# Shaping a nanobody against a Yersinia tail fiber assembly protein

This site asks a binder to satisfy several kinds of chemistry at once. Its helical part mixes hydrophobic side chains with charged and polar ones, and the neighbouring loop offers an acidic residue, prolines and exposed backbone. A binder has to cover the nonpolar patches without stranding polar groups that give up their water.

The target, a Yersinia tail fiber assembly protein or possibly one domain of it, has this sequence: MKGFEPSIPDTNGRPVWVNVPPPTPEQLAEIKAINMAQVKVDKSKLISDASDKVEILKDWIEAGQDKAAELKLWKSYRIALDDIDVSTAPDIEWPVAPQ

The starting binder is a nanobody (VHH): QVQLQESGGGLVQAGGSLRLSCAASGSTSGIDSMGWYRQAPGKQREFVAISNGEGAIYAGSVKGRFTISRDNAKNTVYLQMNSLEPEDTAVYYCNVFTDDARYWGQGTQVTVSA

Folding the sequences together gives this model.
Amino acid sequence: MKGFEPSIPDTNGRPVWVNVPPPTPEQLAEIKAINMAQVKVDKSKLISDASDKVEILKDWIEAGQDKAAELKLWKSYRIALDDIDVSTAPDIEWPVAPQ
Amino acid sequence: QVQLQESGGGLVQAGGSLRLSCAASGSTSGIDSMGWYRQAPGKQREFVAISNGEGAIYAGSVKGRFTISRDNAKNTVYLQMNSLEPEDTAVYYCNVFTDDARYWGQGTQVTVSA
């Protein structure tokens, strides 16, 4: 976040830019905690979805289908997800899921 | 043990291209995945790309601009970096997974000037 944001419009309905004070250390910590919690939730959901795909692909391979390349790709995606350091929230480089 | 040597970094203007290489040596028979991470000044290390030899996974911000590839005979992974932006400025680290361990290179500096 930049240190400036638009103010609430004045009586003429036009926005007025004001100098917003910088966040306190306590406010920065709270913002960080919220961002980390959101990344944790998103990471957990994506890993769960990838794990479901991995298990389904394993079942197809046991049934004789040629899915080994797709399985390896989903495992690589899951490794990249697991590797995410939530402390870098909100600036996360999310891997793109296989199609 | 696996030793990794990156090369190909340098200074390039925005819009330009670079190709990074990372050669693995030593006990290479167990290598499964090879990839790239990067670390910009004052930031933590972040994912760029990983290849399992048959396909690749990319970070969203680099997909379409960067291409990872492997030469398994040489145990070497490449990162072709096109349409470079100043935000791509970082030390790029090679990363290799074997069955039981993860290895990192020493890094190669990439600097993209406006």
């Amino acid at each position: 976040m930049k240190g400036f944001e638009p103010s609430i419009p004045d009586t003429n309905g036009r926005p007025v830019w004001v100098n917003v004070p910088p966040p306190t250390p306590e406010q920065l910590a709270e913002i960080k905690a919220i961002n980390m919690a959101q990344v944790k939730v998103d990471k957990s959901k994506l890993i769960s979805d990838a794990s479901d795909k991995v298990e389904i692909l394993k079942d197809w391979i046991e049934a004789g289908q040629d899915k080994a390349a797709e399985l390896k790709l989903w495992k690589s995606y899951r490794i990249a997800l697991d590797d995410i350091d939530v402390s870098t929230a909100p600036d996360i480089e999310w891997p793109v899921a296989p199609q | 043990q696996v030793q990794l040597q990156e090369s190909g970094g340098g200074l390039v203007q925005a819009g330009g291209s670079l190709r990074l290489s990372c050669a693995a040596s030593g006990s290479t028979s167990g290598i499964d995945s090879m990839g790239w991470y990067r670390q910009a000044p004052g930031k933590q290390r972040e994912f760029v790309a990983i290849s399992n030899g048959e396909g690749a996974i990319y970070a969203g911000s680099v997909k379409g601009r960067f291409t990872i590839s492997r030469d398994n005979a040489k145990n070497t992974v490449y990162l072709q970096m096109n349409s470079l932006e100043p935000e791509d400025t970082a030390v790029y680290y090679c990363n290799v997974f074997t069955d039981d361990a993860r290895y990192w290179g020493q890094g190669t500096q990439v600097t993209v000037s406006a």

Residues are numbered sequentially along each chain, with no antibody numbering scheme. All structures and outcomes here come from computational prediction, and none has been measured.

At the outset, the binder's CDR2 lies against target Lys72, Leu73, Ser76 and Tyr77, while its CDR3 reaches Ile79 and Asp83. Framework residues also take part: binder Tyr37 hydrogen-bonds to target Asp83, and Phe47 rests on target Ala80 and Pro95. Each variant is compared with the parent sequence, meaning the best design up to that point.

## Ile50Ser

Predicted affinity is essentially unchanged. Binder Ile50, in CDR2, sits against target Ser76, and the shorter serine only grazes that residue. The isoleucine's packing therefore seems to contribute little in this setting. The starting design remains the parent sequence.

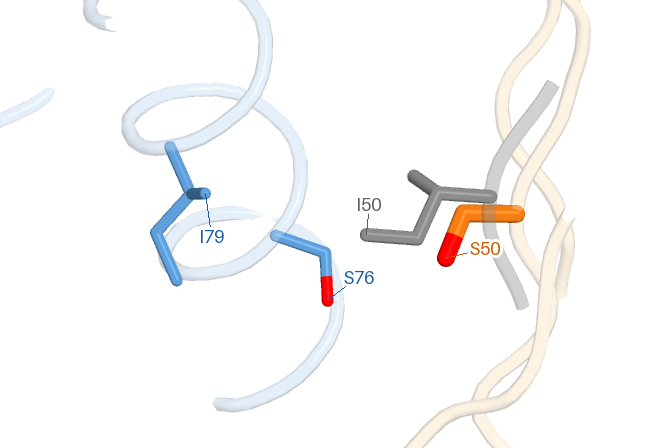
Ile50Ser near target Ser76 and Ile79, with the old side chain in gray, the new one in orange and target residues in blue. Here and below, any dashes link polar atoms that lie close in one sampled model; the text goes by what most predictions agree on, which may be fewer bonds.

## Arg102Asp

Predicted affinity decreases sharply. Binder Arg102, in CDR3, forms a salt bridge with target Asp83, whereas the variant has no reliable bound pose. Aspartate removes the positive partner and would put a negative charge near the target's carboxylate, so both lost attraction and repulsion may contribute.

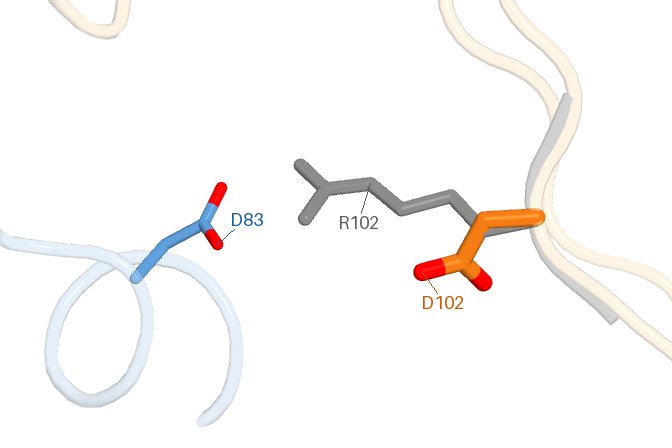
Arg102Asp beside target Asp83, with the variant overlaid on the parent's pose.

## Gly55Leu/Ala56Leu/Tyr58Arg

The modelled interface deteriorates severely, and the binder can no longer be placed with confidence. In the parent's CDR2, Gly55 and Ala56 just brush target Leu73, and Tyr58 makes a backbone-to-backbone hydrogen bond with target Val96. Two leucines could crowd the loop or arginine could unsettle the backbone pairing, but their effects cannot be separated.

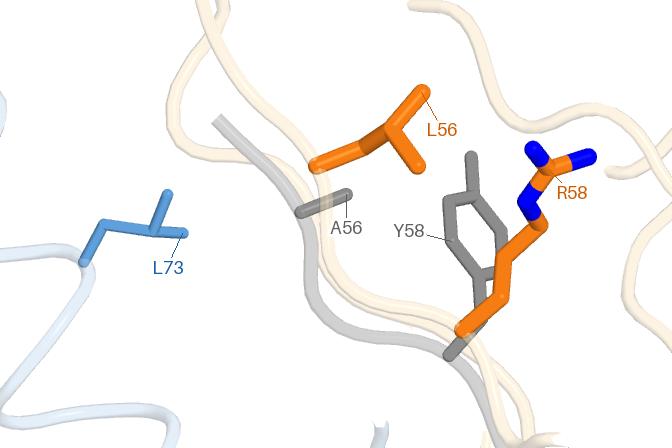
Tyr58Arg and Ala56Leu, shown with target Leu73.

## Ile57Arg

This replacement brings a large decrease in predicted affinity. Binder Ile57, in CDR2, nestles among target Leu73, Tyr77, Pro95 and Pro98, a largely hydrophobic cluster that joins helix and loop. With arginine, no dependable pose emerges. A long, charged side chain is probably a poor match for a spot that accommodates a compact hydrocarbon.

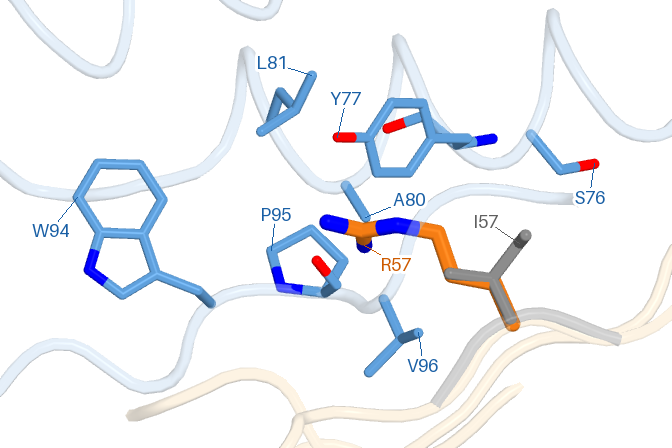
Ile57Arg overlaid on the parent's pose, among target residues including Tyr77, Trp94 and Pro95.

## Arg102Asn

The modelled interface again deteriorates greatly, leaving the pose uncertain. Asparagine is neutral, so it gives up binder Arg102's salt bridge to target Asp83 without introducing a like charge. Repulsion alone thus cannot account for the sensitivity of this position, and arginine's positive charge and reach appear valuable in themselves.

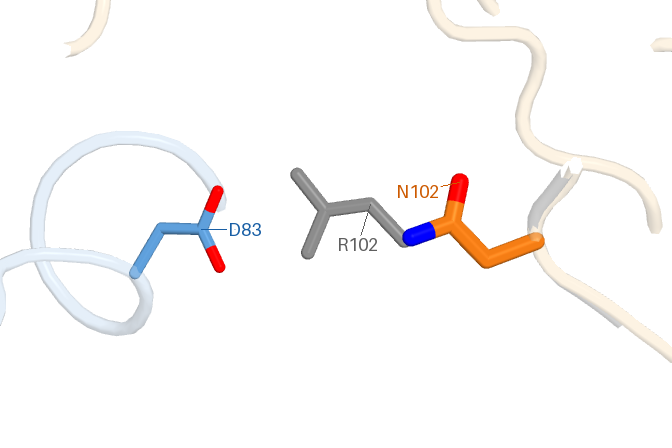
Arg102Asn and target Asp83, with the variant superimposed on the parent's pose.

## Asn52Lys/Tyr58Phe/Arg102Gly

Predicted affinity decreases steeply, with no trustworthy pose. In the parent, binder Asn52 in CDR2 leans on target Lys72, Tyr58 pairs with the Val96 backbone and Arg102 engages Asp83. Losing the arginine could be enough, given the single replacements there, although a new lysine next to target Lys72 may add repulsion.

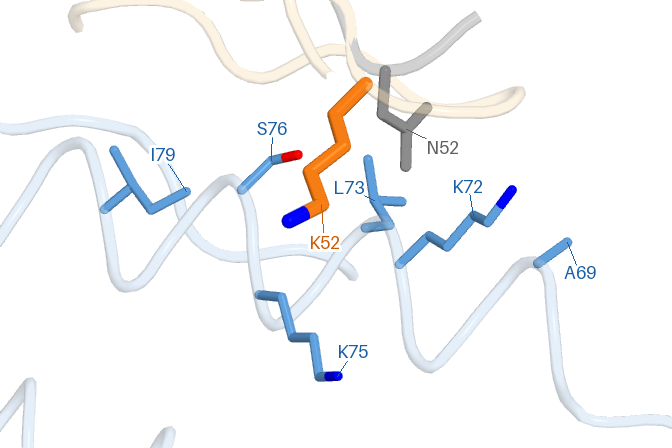
Asn52Lys placed on the parent's pose, near target residues including Lys72, Leu73 and Lys75.

## Glu54Gly/Tyr58Glu/Arg102Trp

A major deterioration of the modelled interface follows, and the binder's position is unresolved. The replacements affect binder Glu54, which lightly touches target Ala69, Tyr58 with its backbone bond to Val96, and Arg102. Tryptophan is large but cannot form a salt bridge with target Asp83. That is a plausible cause, though the CDR2 changes may share responsibility.

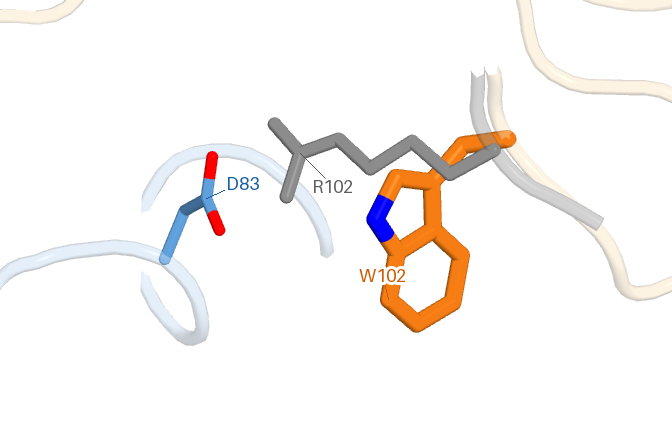
Arg102Trp next to target Asp83, with the variant laid over the parent's pose.

## Ile57Pro

Predicted affinity decreases heavily. Binder Ile57's contacts with target Leu73, Tyr77, Pro95 and Pro98 give way to a complex with no settled pose. Proline is nonpolar, but it has less reach and constrains the backbone right beside Tyr58, which pairs with the target. Together with the arginine result, this suggests that both shape and chemistry matter at position 57.

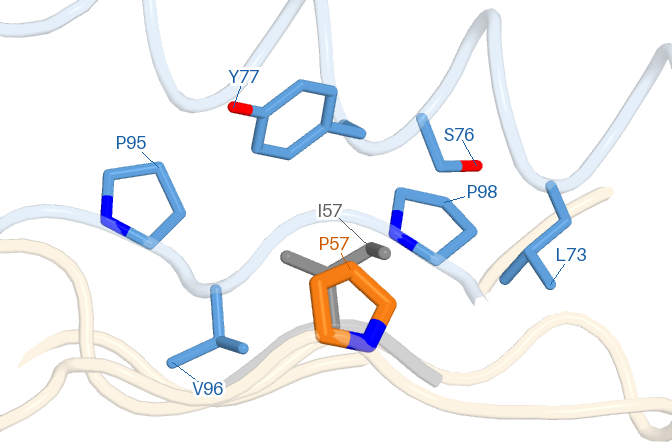
Ile57Pro with nearby target residues, including Leu73, Tyr77, Pro95 and Pro98.

## Asn52Asp

Predicted affinity increases. Like asparagine, binder Asp52 lies against target Lys72, but it also makes a backbone hydrogen bond to that residue and a hydrogen bond to the backbone of target Leu73. These bonds may seat CDR2 better on the helix with almost no change in side-chain size. The negative charge might also suit the nearby lysine, although no salt bridge appears. This variant becomes the parent sequence.

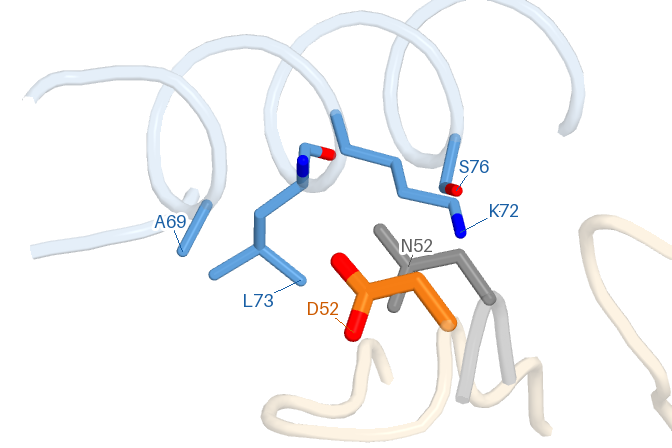
Asn52Asp beside target Ala69, Lys72, Leu73 and Ser76.

## Ile50Leu/Asp52Tyr/Ala56Glu

The modelled interface deteriorates drastically, and no convincing pose remains. In the parent, binder Ile50 contacts target Ser76, Asp52 hydrogen-bonds with Lys72 and Leu73, and Ala56 skims Leu73. Tyrosine may be too bulky so close to the helix, and glutamate brings charge toward a hydrophobic residue, but no single replacement can be blamed.

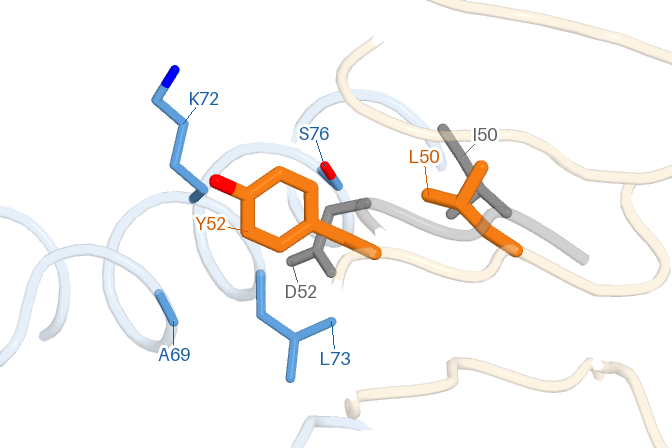
Asp52Tyr and Ile50Leu facing target Ala69, Lys72, Leu73 and Ser76.

## Ser33Ala/Ile57Tyr/Ala59Tyr

Here predicted affinity decreases by a wide margin, and the pose is undetermined. Binder Ser33, in CDR1, has no consistent target contact in the parent. Ile57 fits against target Leu73, Tyr77 and Pro98, while Ala59 in CDR2 only brushes the loop from Glu93 to Val96. Two aromatic rings may overfill this region, and losing Ile57 is suspect given its earlier sensitivity.

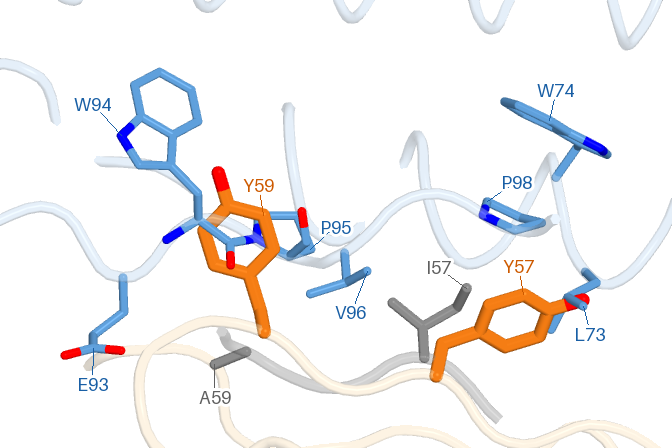
Ile57Tyr and Ala59Tyr overlaid on the parent's pose, near target Leu73, Trp74 and the Glu93 to Pro98 segment.

## Gly55Thr

The decrease in predicted affinity is large, with the binder no longer confidently positioned. Binder Gly55 makes only glancing contact with target Leu73, so lost contacts do not explain the result. Glycine may allow a loop conformation, or a close approach, that a β-branched residue cannot.

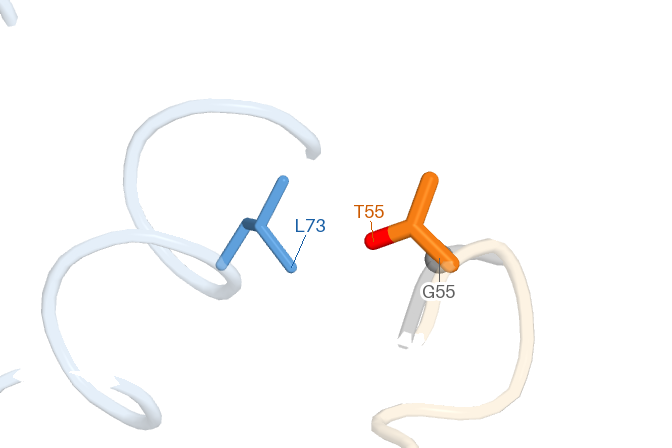
Gly55Thr next to target Leu73.

## Asp52Leu

The modelled interface deteriorates. Binder Leu52 presses against target Lys72, Leu73 and Ser76, and framework Gln44 gains contact with target Asp85, but the hydrogen bonds made by Asp52 are gone. The wider packing apparently does not make up for those bonds or for the extra bulk against the helix. Asp52 stays in the parent sequence.

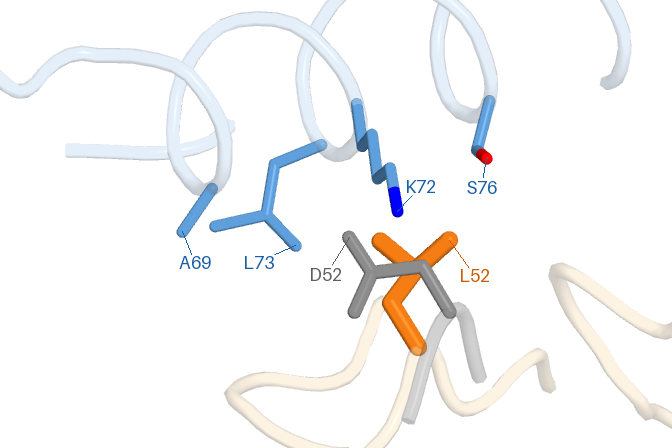
Asp52Leu against target Ala69, Lys72, Leu73 and Ser76.

## Ile50Ser alongside Asp52

Predicted affinity decreases. As before, serine at binder position 50 keeps only faint contact with target Ser76, but now Asp52 also loses its hydrogen bonds with target Lys72 and Leu73. Ile50 may help hold the loop where aspartate can make those bonds, which would explain why the same replacement is neutral alongside Asn52.

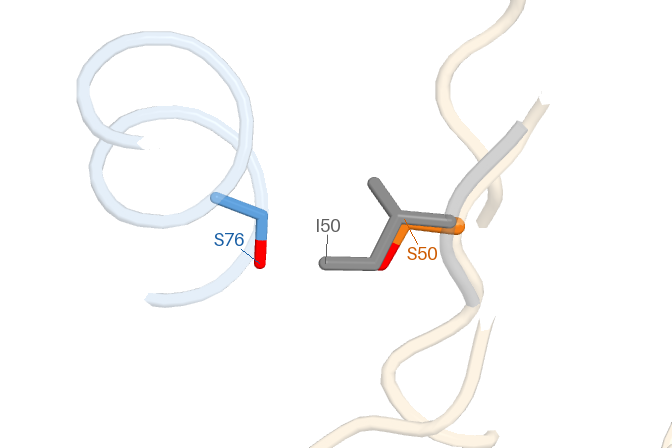
Ile50Ser opposite target Ser76.

## Asp52Thr

The modelled interface improves greatly. Binder Thr52 rests on target Lys72 and Leu73 without the aspartate's hydrogen bonds, and Ile50 eases away from target Ser76. The contacts alone do not explain a gain this large. One possibility is that compact, neutral threonine fits beside Leu73 without leucine's bulk or the cost of partly burying a charge. The parent sequence now carries Thr52.

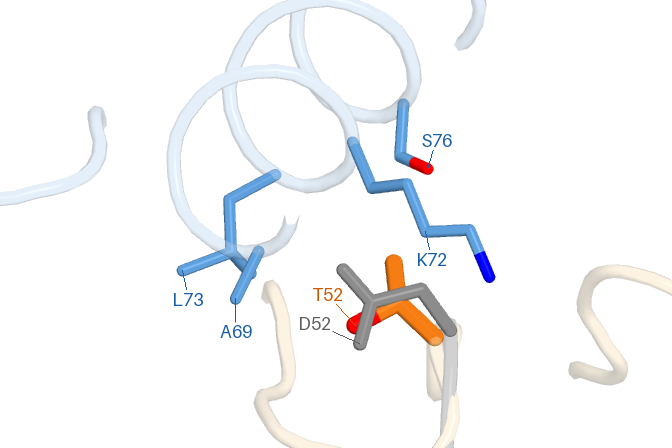
Asp52Thr with target Ala69, Lys72, Leu73 and Ser76.

## Gly55Pro/Ala56Pro/Tyr58Phe

Predicted affinity decreases strongly. Binder Pro55 grazes target Leu73 as glycine does, Pro56 loses alanine's light contact there, and Phe58 keeps the backbone hydrogen bond to target Val96. New contacts even appear: binder Asp32 meets target Lys72, Ile50 returns to Ser76, and Thr52 hydrogen-bonds to the Ala69 backbone. These changes do not account for the decline, which may instead reflect strain from consecutive prolines in CDR2.

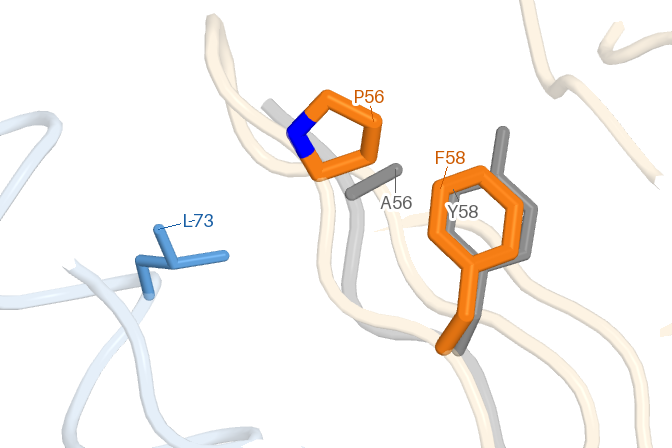
Tyr58Phe and Ala56Pro, shown with target Leu73.

## Ile50Ser/Thr52Ala/Ala59Ile

Predicted affinity increases. Binder Ser50 hydrogen-bonds to target Ser76, which Ile50 only brushes in the parent. Ala52 keeps threonine's contact with target Leu73 but gives up Lys72. Ile59 lies firmly against target Glu93 and Trp94, where alanine only skims the loop. Smaller residues facing the helix and a larger one facing the loop may fit well together, but none can be credited alone. All three are carried into the parent sequence.

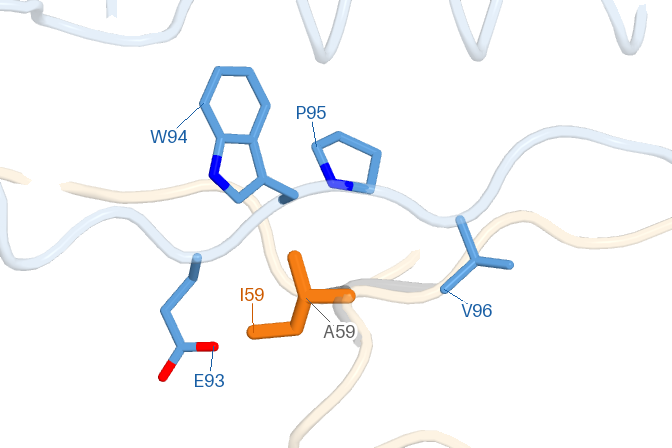
Ala59Ile along target Glu93, Trp94, Pro95 and Val96.

## Ala52Val

The modelled interface deteriorates. Binder Val52 reaches target Lys72 and Ser76 as well as Leu73, and Ile57 gains contact with Ser76. However, binder Ser50 loses its hydrogen bond to Ser76, Glu54 comes off target Ala69, and Ile57 comes off Pro98. The added bulk seems to displace CDR2. Similarly sized threonine is favorable in a different background, so its hydroxyl or the neighbouring residues may matter too. Ala52 is retained.

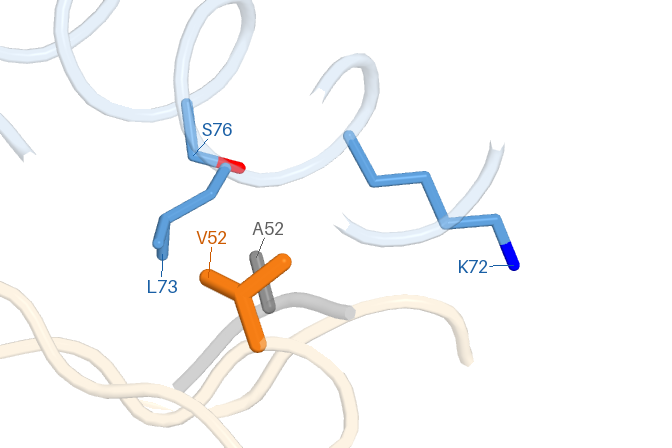
Ala52Val facing target Lys72, Leu73 and Ser76.

## The resulting design

The best design overall differs from the start by Ile50Ser/Asn52Ala/Ala59Ile: QVQLQESGGGLVQAGGSLRLSCAASGSTSGIDSMGWYRQAPGKQREFVASSAGEGAIYIGSVKGRFTISRDNAKNTVYLQMNSLEPEDTAVYYCNVFTDDARYWGQGTQVTVSA

Its predicted affinity is far higher than that of the starting design, and its interface is modelled with confidence. It also shows a salt bridge from the unchanged binder Arg38 to target Glu93, although binder Glu46 still places a like charge near that glutamate.

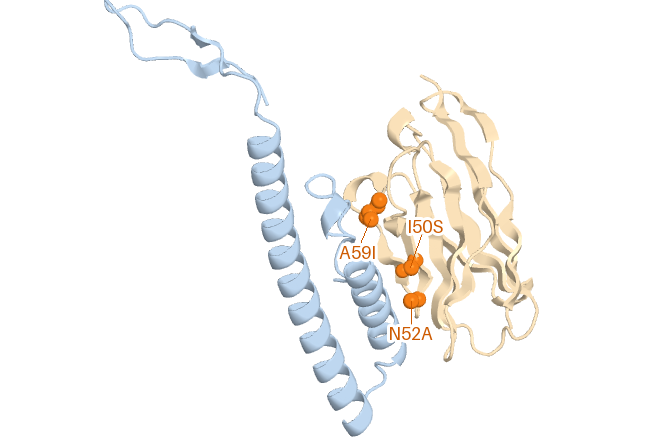
The whole final complex, with the target in pale blue, the binder in pale orange and side chains that differ from the start as orange spheres.

## What this target wants from a binder

The predictions favor keeping binder Arg102 paired with target Asp83, and keeping the branched, hydrophobic Ile57 against target Leu73, Tyr77 and Pro98. Every variant that replaces either residue is predicted to bind far more weakly. The same holds for Gly55, despite its minimal contact.

Facing the helix, the predictions favor a small, neutral residue at binder position 52: threonine, or alanine in combination with Ser50 and Ile59. In that combination, Ser50 supplies a hydroxyl for target Ser76 and Ile59 a nonpolar surface for the Glu93 and Trp94 segment. Serine at position 50 brings no predicted gain by itself.

The modelled interface also rests on backbone hydrogen bonds from binder Tyr58 and Gly60 to target Val96 and Trp94. Binder Tyr37 meets target Asp83, Phe47 covers Ala80 and Pro95, and Phe97 contacts Ile79, although these three are not tested by replacement.

The predictions argue against removing the positive charge at binder position 102, putting arginine or proline at 57, adding a side chain at 55, or placing larger hydrophobic residues at 52. Extra contacts on this helix do not reliably raise predicted affinity, and each replacement is best judged by how the rest of CDR2 settles around it.